User: How can a nanobody grip a site where greasy helical side chains, including a tryptophan, lie among charged groups and beside a glycine-rich loop? It has to cover the nonpolar surface while finding partners for the polar atoms it takes out of water. The target is a DUF6961 family protein from an unclassified Novosphingobium.

Target sequence: MSPRPILDMQMTENRHLWACALEVERQHGEDASSFALQRANELEALGAFEGARAWRAIHLRIGVLGAGGDCAWQ

Starting nanobody: QVQLQESGGGLVQPGGSLRLSCAASGSIFSVLRSGWYRQTPGNQRELVATILAGGRTNYADSLKGRFTISRENAENTVYLQMNSLKPEDTAIYYCKYLVLLPGGNVEYYWGQGTQVTVSS

Computed backbone of the complex, before any changes:
Amino acid sequence: MSPRPILDMQMTENRHLWACALEVERQHGEDASSFALQRANELEALGAFEGARAWRAIHLRIGVLGAGGDCAWQ
Amino acid sequence: QVQLQESGGGLVQPGGSLRLSCAASGSIFSVLRSGWYRQTPGNQRELVATILAGGRTNYADSLKGRFTISRENAENTVYLQMNSLKPEDTAIYYCKYLVLLPGGNVEYYWGQGTQVTVSS
Repeated sequence: MSPRPILDMQMTENRHLWACALEVERQHGEDASSFALQRANELEALGAFEGARAWRAIHLRIGVLGAGGDCAWQ
Repeated sequence: QVQLQESGGGLVQPGGSLRLSCAASGSIFSVLRSGWYRQTPGNQRELVATILAGGRTNYADSLKGRFTISRENAENTVYLQMNSLKPEDTAIYYCKYLVLLPGGNVEYYWGQGTQVTVSS
């Protein structure tokens, strides 16, 4: 197996997580962060741990997008 | 890698309008957020407005209603429409982008700034 397919899959996953974060933000606006966290918690409670991990990664990315991140001078 | 170019600044009378533009060029996978900041001598840069890739906007409270941020998705260009300008709006205006690069890193980029002067 070529190392490039493995790297491409990792970059594709990161791009997918960002696309998901952007779509959740578009759909839920100011509620996006709480929505993503609630989904992660619901999946964890059901034992769907891989899905829960993905939603926590989405939640973190929504935090980066947040308007509050620009309130402090950078 | 990524370069931002502001334009549209200049001299305008009180009550007038200006439209600033900021075009991004270079290797970009996705623009996550764009924004405008301004700076007067002796002060730190202050937030004017931001727009997320999904379209959600945020404005400094004191500027709400007079300034509008918008985006042209196809050309990675963000605009700031400034109406009812006042002398206190005189500043250097900077654009800032939050960018997802093809390599996966997320980075901020600043423009060089464009001067807006509001004076009779």

Expert: That takes a fit in both shape and chemistry. Every structure and outcome here is computed by a predictive model, with nothing measured in a lab. Residues are numbered sequentially along each chain, without an antibody scheme, and each mutant is compared with the reference, the best design so far.

User: What does methionine do in place of the binder's Leu52?

Expert: Leu52, in the CDR2 loop, rests against the target's Glu25 and Leu65. The mutant ranks about the same, so leucine stays. Methionine touches the same pair, suggesting that either nonpolar chain covers this spot adequately.

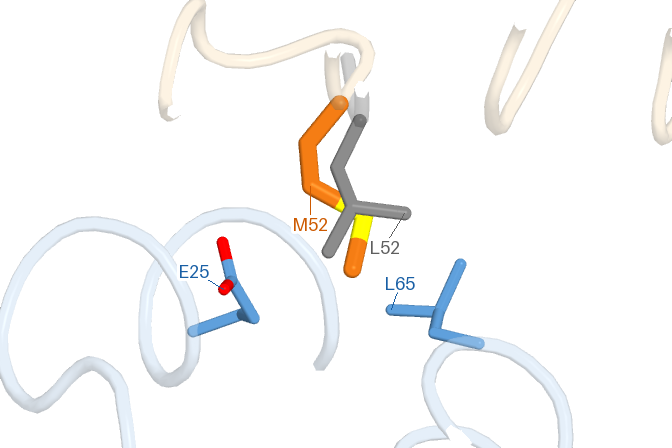
Methionine in place of Leu52 near target Glu25 and Leu65, with the old side chain gray, the new one orange and target residues blue. Throughout, dashed lines are the polar contacts of just the one model drawn; the text goes by what most predictions agree on, which may be fewer bonds.

User: What about tyrosine in place of Leu32, serine for Arg56, isoleucine for Asn58 and alanine for Gly104?

Expert: Leu32 in CDR1 lies against target Trp18 and Leu22. In CDR2, Arg56 forms a salt bridge with target Glu25 and touches Gly29, while Asn58 has no steady partner. In CDR3, the Gly104 backbone hydrogen-bonds to target Asn14. This mutant ranks far worse and is dropped. No reliable binding arrangement emerges, so crowding by tyrosine and loss of the charge pair are only possible explanations.

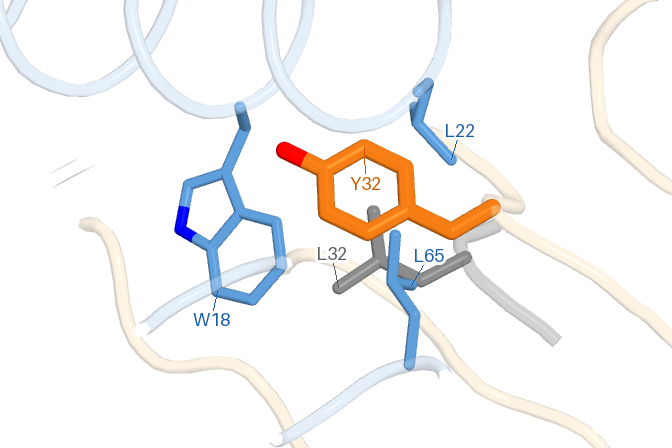
Tyrosine in place of Leu32, with target Trp18, Leu22 and Leu65.

User: And aspartate in place of Arg33, tyrosine for Arg56, tryptophan for Asn58 and glutamine for Pro102?

Expert: Arg33 in CDR1 hydrogen-bonds to the target's Leu65 backbone, and the backbone of Pro102 in CDR3 bonds to target Arg15. Arg56 pairs with target Glu25, and Asn58 remains unengaged. The combination is computed to be highly unfavorable and is discarded. The nanobody cannot be placed with confidence. Removing two positive charges and adding a negative one may suit this site's acidic groups poorly.

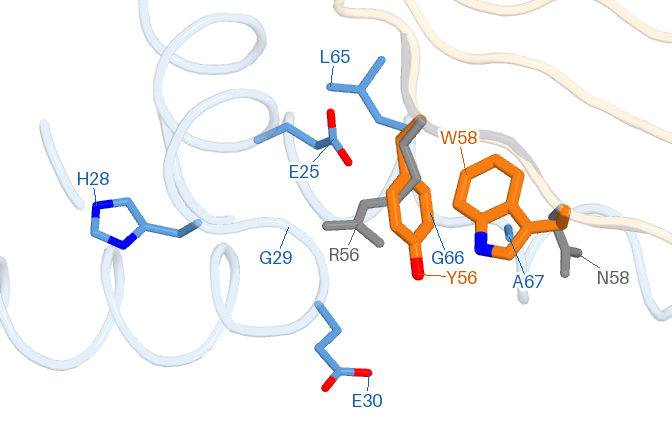
Tyrosine in place of Arg56 and tryptophan in place of Asn58, overlaid on the earlier pose near target Glu25, Gly29, Glu30 and Leu65.

User: How does lysine fare in place of Arg33?

Expert: The arginine's contact is that hydrogen bond to the target's Leu65 backbone. With lysine the modelled interaction gets stronger, and this becomes the reference. Lys33 bonds to the backbones of target Leu65 and Gly66, leans on Leu65 and forms a salt bridge with Asp70. The binder's framework Tyr37 also gains contact with Asp70, bonding to its backbone. The compact ammonium group probably fits among these oxygens better than arginine's broad, flat tip.

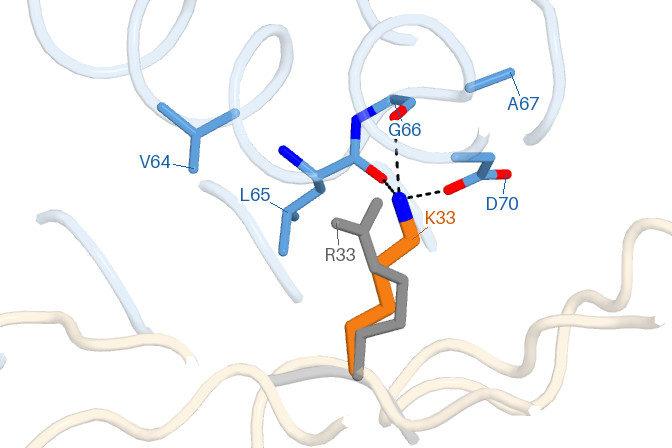
Lysine in place of Arg33, with target Leu65, Gly66 and Asp70.

User: Suppose serine goes in place of Leu52, and aspartate in place of Asn58?

Expert: Leu52 touches target Glu25 and Leu65, and Asn58 now hydrogen-bonds to target Asp70. The ranking hardly moves, and neither replacement is kept. Ser52 bonds to Glu25 and still meets Leu65, while Asp58 touches target Ala67. The binder's Lys33 trades its backbone partner Leu65 for Val64, among other small rearrangements, so gains and losses may cancel.

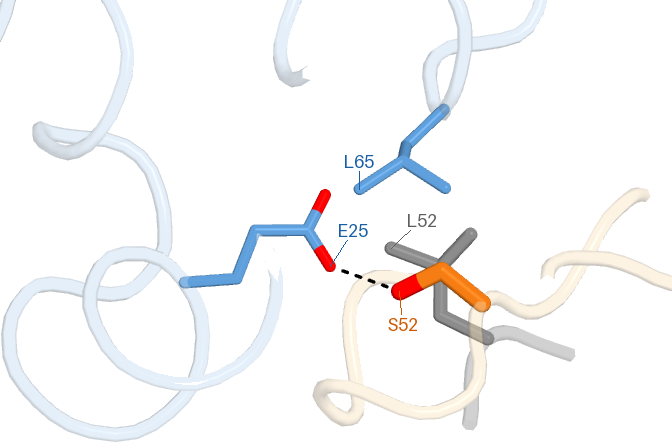
Serine in place of Leu52, with target Glu25 and Leu65.

User: What comes of arginine in place of Leu52, glycine for Ala53, phenylalanine for Leu98 and arginine for Pro102?

Expert: Leu52 meets target Glu25 and Leu65, and neighboring Ala53 meets Leu22. In CDR3, Leu98 only grazes target Val64 and Leu65, and Pro102 makes its backbone bond to Arg15. The set is predicted to stabilize the complex, and all four enter the reference.

Arg52 keeps leucine's contacts and adds a salt bridge to Glu25. Phe98 settles against target Trp18, Val64 and Leu65, and Arg102 preserves the backbone bond. Contact with Leu22 fades, and the binder's Lys33 loses its bond to Gly66. Fuller nonpolar coverage and the new charge pair plausibly outweigh the losses, though no single replacement can be credited.

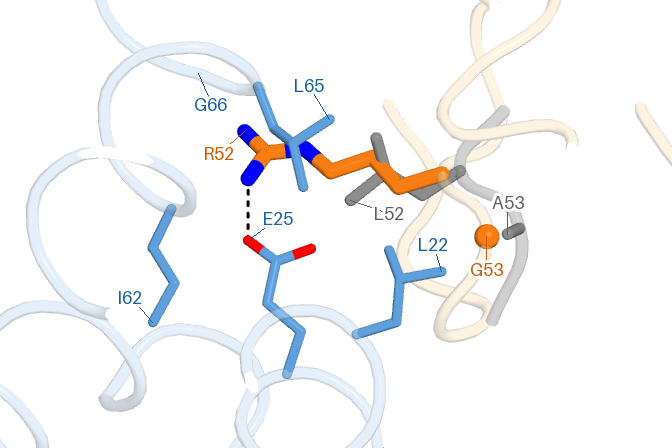
Arginine in place of Leu52 and glycine in place of Ala53, with target Leu22, Glu25 and Leu65.

User: How about leucine in place of Phe29 and methionine in place of Phe98?

Expert: Phe29 in CDR1 lies against target Arg15, while Phe98 spans Trp18, Val64 and Leu65. The modelled interaction is essentially unchanged, so both phenylalanines stay. Leu29 still meets Arg15, and Met98 reaches Trp18 and Leu65 but not Val64. Apparently neither position strictly requires a ring.

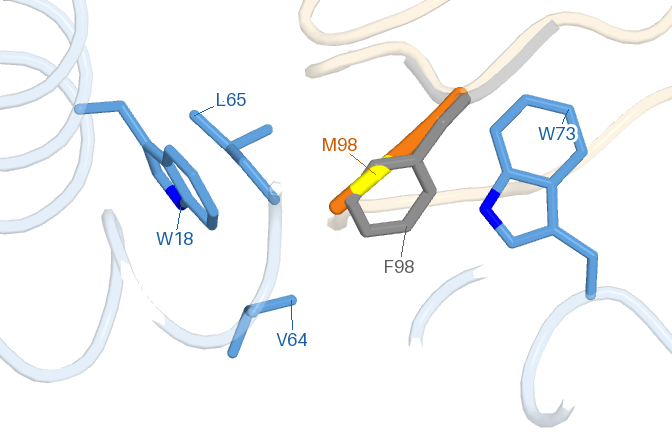
Methionine in place of Phe98, with target Trp18, Val64 and Leu65.

User: What about proline in place of Ser30, phenylalanine for Leu32, histidine for Arg52 and leucine for Phe98?

Expert: Ser30 in CDR1 brushes target Leu22, Leu32 touches Trp18, Arg52 pairs with Glu25, and Phe98 covers the nonpolar patch. These replacements are predicted to destabilize the complex greatly, and the reference stands. There is no dependable structure to inspect, but mostly neutral histidine would probably forfeit the salt bridge, and proline or the added ring could distort CDR1.

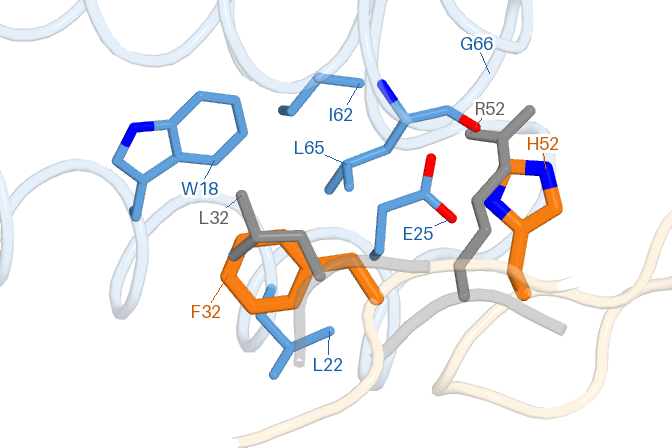
Histidine in place of Arg52 and phenylalanine in place of Leu32, with target Trp18, Leu22, Glu25 and Leu65.

User: And tyrosine in place of Phe29, with glutamine in place of Val106?

Expert: Phe29 contacts target Arg15, and Val106 in CDR3 sits against target Trp18. The pair ranks better and is carried forward. Tyr29 keeps the Arg15 contact, while Gln106 stays against Trp18 and adds hydrogen bonds to it and to target Asn14. An amide can both donate and accept hydrogen bonds, which likely suits this polar edge, although tyrosine may contribute too.

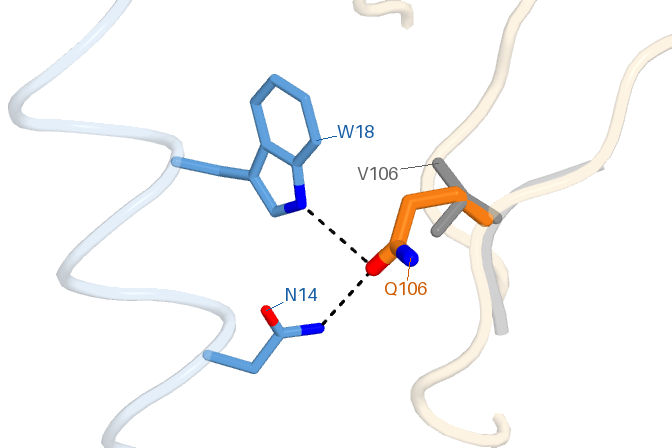
Glutamine in place of Val106, with target Asn14 and Trp18.

User: What happens with alanine in place of Tyr29 and methionine in place of Leu32?

Expert: These CDR1 residues rest on target Arg15 and Trp18, respectively. The modelled interaction gets weaker, so neither replacement is adopted. Met32 still touches Trp18, but Ala29 has no steady contact, and the binder's Gln106 loses its hydrogen bond to Trp18. Alanine is probably too short to cover Arg15, and methionine may carry its own cost.

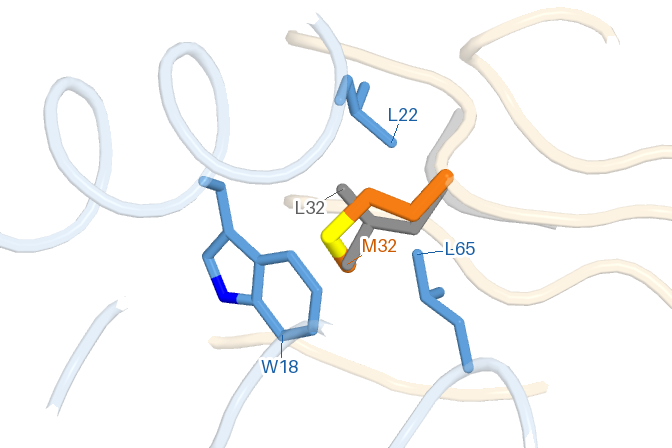
Methionine in place of Leu32, with target Trp18, Leu22 and Leu65.

User: What of tyrosine in place of Arg102 and leucine in place of Gln106?

Expert: Arg102 bonds through its backbone to target Arg15, and Gln106 bonds to Asn14 and Trp18. The change is computed to be unfavorable and is set aside. Tyr102 keeps the backbone bond, whereas Leu106 touches Trp18 without either hydrogen bond. The binder's Phe98 also loses Trp18, and Gly104 loses its bond to Asn14. The missing amide is a plausible cause, though it is not isolated.

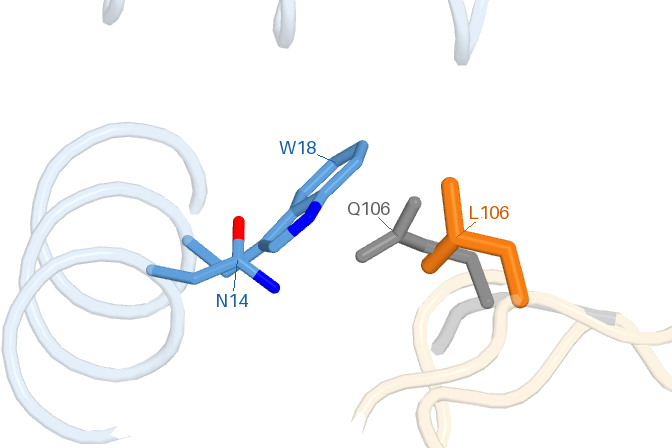
Leucine in place of Gln106, with target Asn14 and Trp18.

User: How does a mutant fare with aspartate in place of Val31, tryptophan for Leu32, asparagine for Gly103 and phenylalanine for Tyr108?

Expert: Leu32 lies against target Trp18. The others only skim the target: Val31 in CDR1 at Leu22, and in CDR3, Gly103 at Met11 and Tyr108 at Val64, Gly68 and Gly69. It ranks far worse, leaving the reference intact. Its placement is too uncertain for contacts to explain why, but tryptophan may be too bulky at position 32.

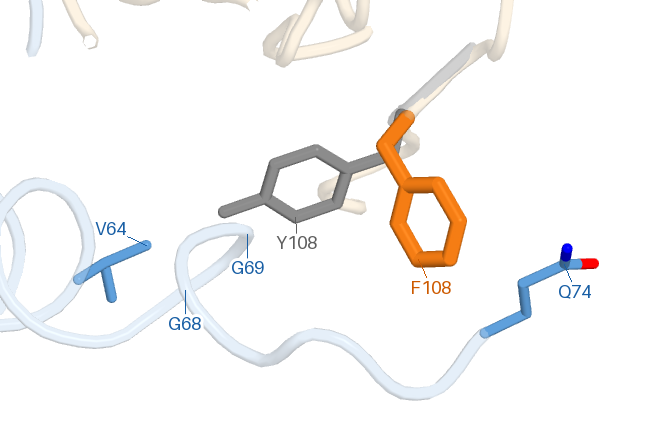
Phenylalanine in place of Tyr108, overlaid on the earlier pose near target Val64, Gly68 and Gly69.

User: Suppose serine goes in place of both Tyr29 and Arg52, with proline for Arg102 and valine for Gln106?

Expert: Tyr29 and the Arg102 backbone engage target Arg15, Arg52 pairs with Glu25, and Gln106 bonds to Asn14 and Trp18. The modelled interaction gets much weaker, and nothing is kept. The nanobody shifts on the target. Ser29 has no steady contact, Ser52 offers Glu25 a hydrogen bond instead of a salt bridge, and Val106 lacks glutamine's bonds, though Pro102 holds on to Arg15. Losses across three loops probably add up.

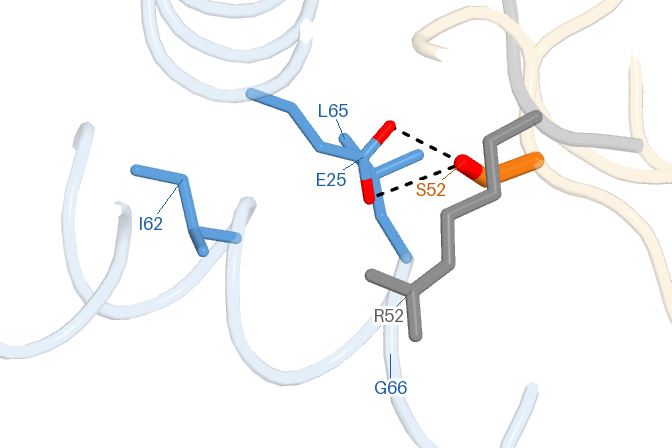
Serine in place of Arg52, with target Glu25, Ile62 and Leu65.

User: What does arginine do in place of Lys96?

Expert: Lys96, at the base of CDR3, scarcely reaches target Gly69. The replacement is computed to be roughly neutral, so lysine remains. Arginine only brushes target Gly68, Gly69 and Ala72, seemingly preserving the charge without gaining a firm partner.

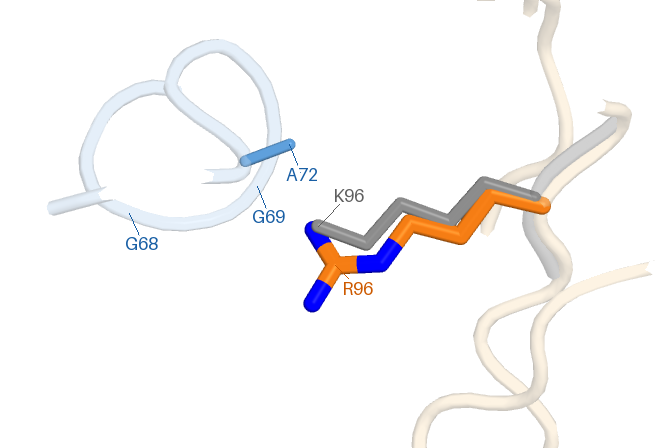
Arginine in place of Lys96, with target Gly68, Gly69 and Ala72.

User: And just proline in place of Arg102 with valine in place of Gln106?

Expert: At stake are the backbone bond to target Arg15 and the amide's bonds to Asn14 and Trp18. The pair is predicted to destabilize the complex and is not retained. Pro102 keeps its bond, while Val106 merely touches Trp18, again suggesting that the amide matters. The drop is smaller than with serines added at 29 and 52, implying that one or both of those positions contribute as well.

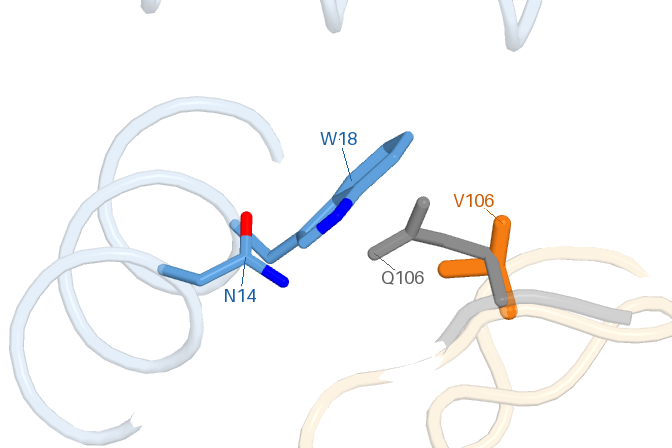
Valine in place of Gln106, with target Asn14 and Trp18.

User: What about phenylalanine in place of Tyr29, methionine for Leu32, and tyrosine for both Lys96 and Phe98?

Expert: Tyr29 meets target Arg15, Leu32 meets Trp18, Lys96 grazes Gly69, and Phe98 covers Trp18, Val64 and Leu65. This combination ranks far worse and is dropped. Positions 29, 32 and 98 keep their partners, and Tyr96 has no steady one. The binder's Gln106 loses its bond to Trp18, while framework Arg45 gains contact with target Trp73. These modest changes do not explain so large a fall.

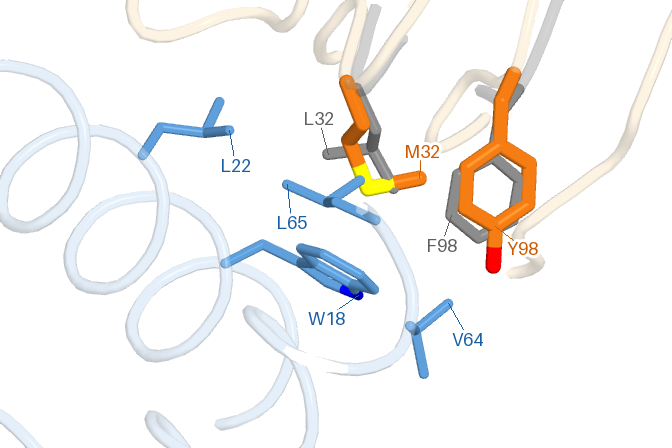
Tyrosine in place of Phe98 and methionine in place of Leu32, with target Trp18, Leu22, Val64 and Leu65.

User: What follows from proline in place of Gly53, isoleucine for Phe98, serine for Leu100 and tryptophan for Gly104?

Expert: Gly53 lightly touches target Leu22. In CDR3, Phe98 covers the nonpolar patch, Leu100 lies against target Arg15 and Trp18, and the Gly104 backbone bonds to Asn14. The set is computed to be strongly unfavorable, and the reference holds. No trustworthy pose results. Serine might leave Trp18 uncovered, and replacing the glycines could strain their loops.

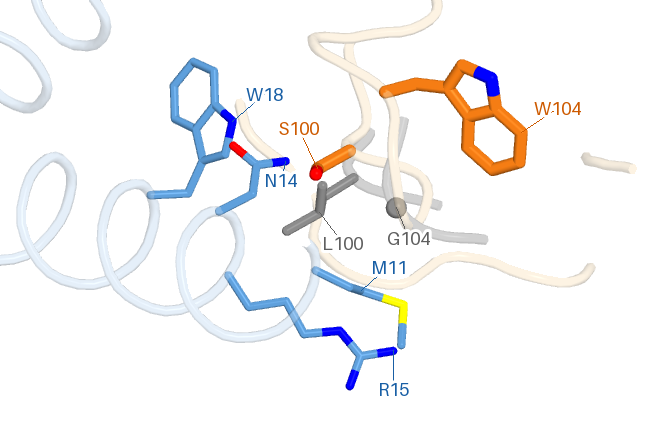
Tryptophan in place of Gly104 and serine in place of Leu100, overlaid on the earlier pose near target Asn14, Arg15 and Trp18.

User: How does tyrosine fare in place of Phe98, by itself?

Expert: Phe98 contacts target Trp18, Val64 and Leu65. The mutant ranks about level with the reference, which keeps phenylalanine. Tyrosine covers the same three residues, although the binder's Gln106 loses its hydrogen bond to Trp18. That bond therefore seems dispensable, and Tyr98 alone does not account for the earlier large fall.

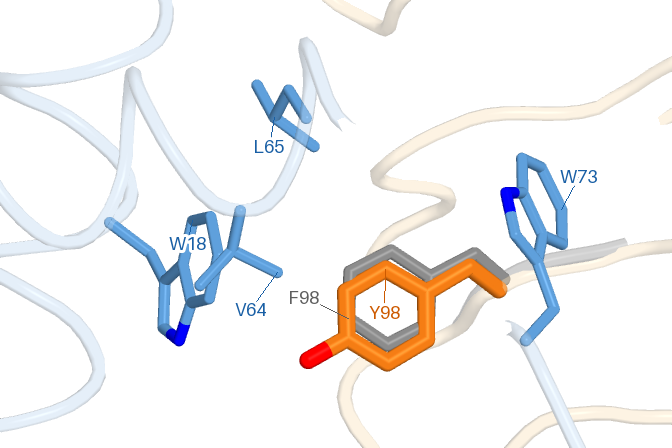
Tyrosine in place of Phe98, with target Trp18, Val64 and Leu65.

User: Which design ranks best overall?

Expert: It is the one carrying Tyr29, Lys33, Arg52, Gly53, Phe98, Arg102 and Gln106. It ranks far better than the starting nanobody, and its interface is predicted with confidence.

Final sequence: QVQLQESGGGLVQPGGSLRLSCAASGSIYSVLKSGWYRQTPGNQRELVATIRGGGRTNYADSLKGRFTISRENAENTVYLQMNSLKPEDTAIYYCKYFVLLRGGNQEYYWGQGTQVTVSS

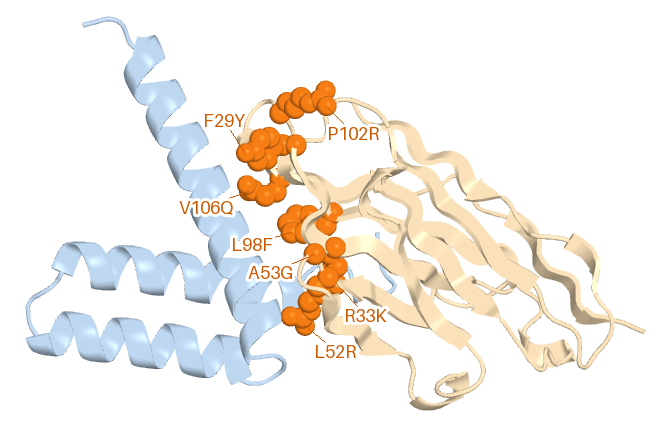
The whole final complex, with the target pale blue, the binder pale orange and side chains that differ from the start as orange spheres.

User: What does this target want from a binder?

Expert: The predictions favor nonpolar cover over the target's Trp18, Val64 and Leu65, supplied by binder Leu32, Phe98 and Leu100. Position 98 also tolerates tyrosine or, alongside Leu29, methionine. A sizable side chain at binder position 29 appears to suit target Arg15.

Around that core, they favor positive charge and hydrogen bonding. Binder Lys33, the only gain traced to a single replacement, reaches target Asp70 and the Leu65 backbone. Binder Arg52 and Arg56 pair with target Glu25, and Tyr37 bonds to the target's Gly69 backbone. The binder's Gln106 amide and Gly104 backbone engage target Asn14, while position 102 bonds to Arg15 through its backbone with varied side chains.

They disfavor mutants that strip positive charge from the binder's interface, shrink position 29 or make position 106 nonpolar. Every mutant replacing Leu32 or Gly104 also ranks worse, so both are prudent to keep, although each of these warnings rests on several replacements made together.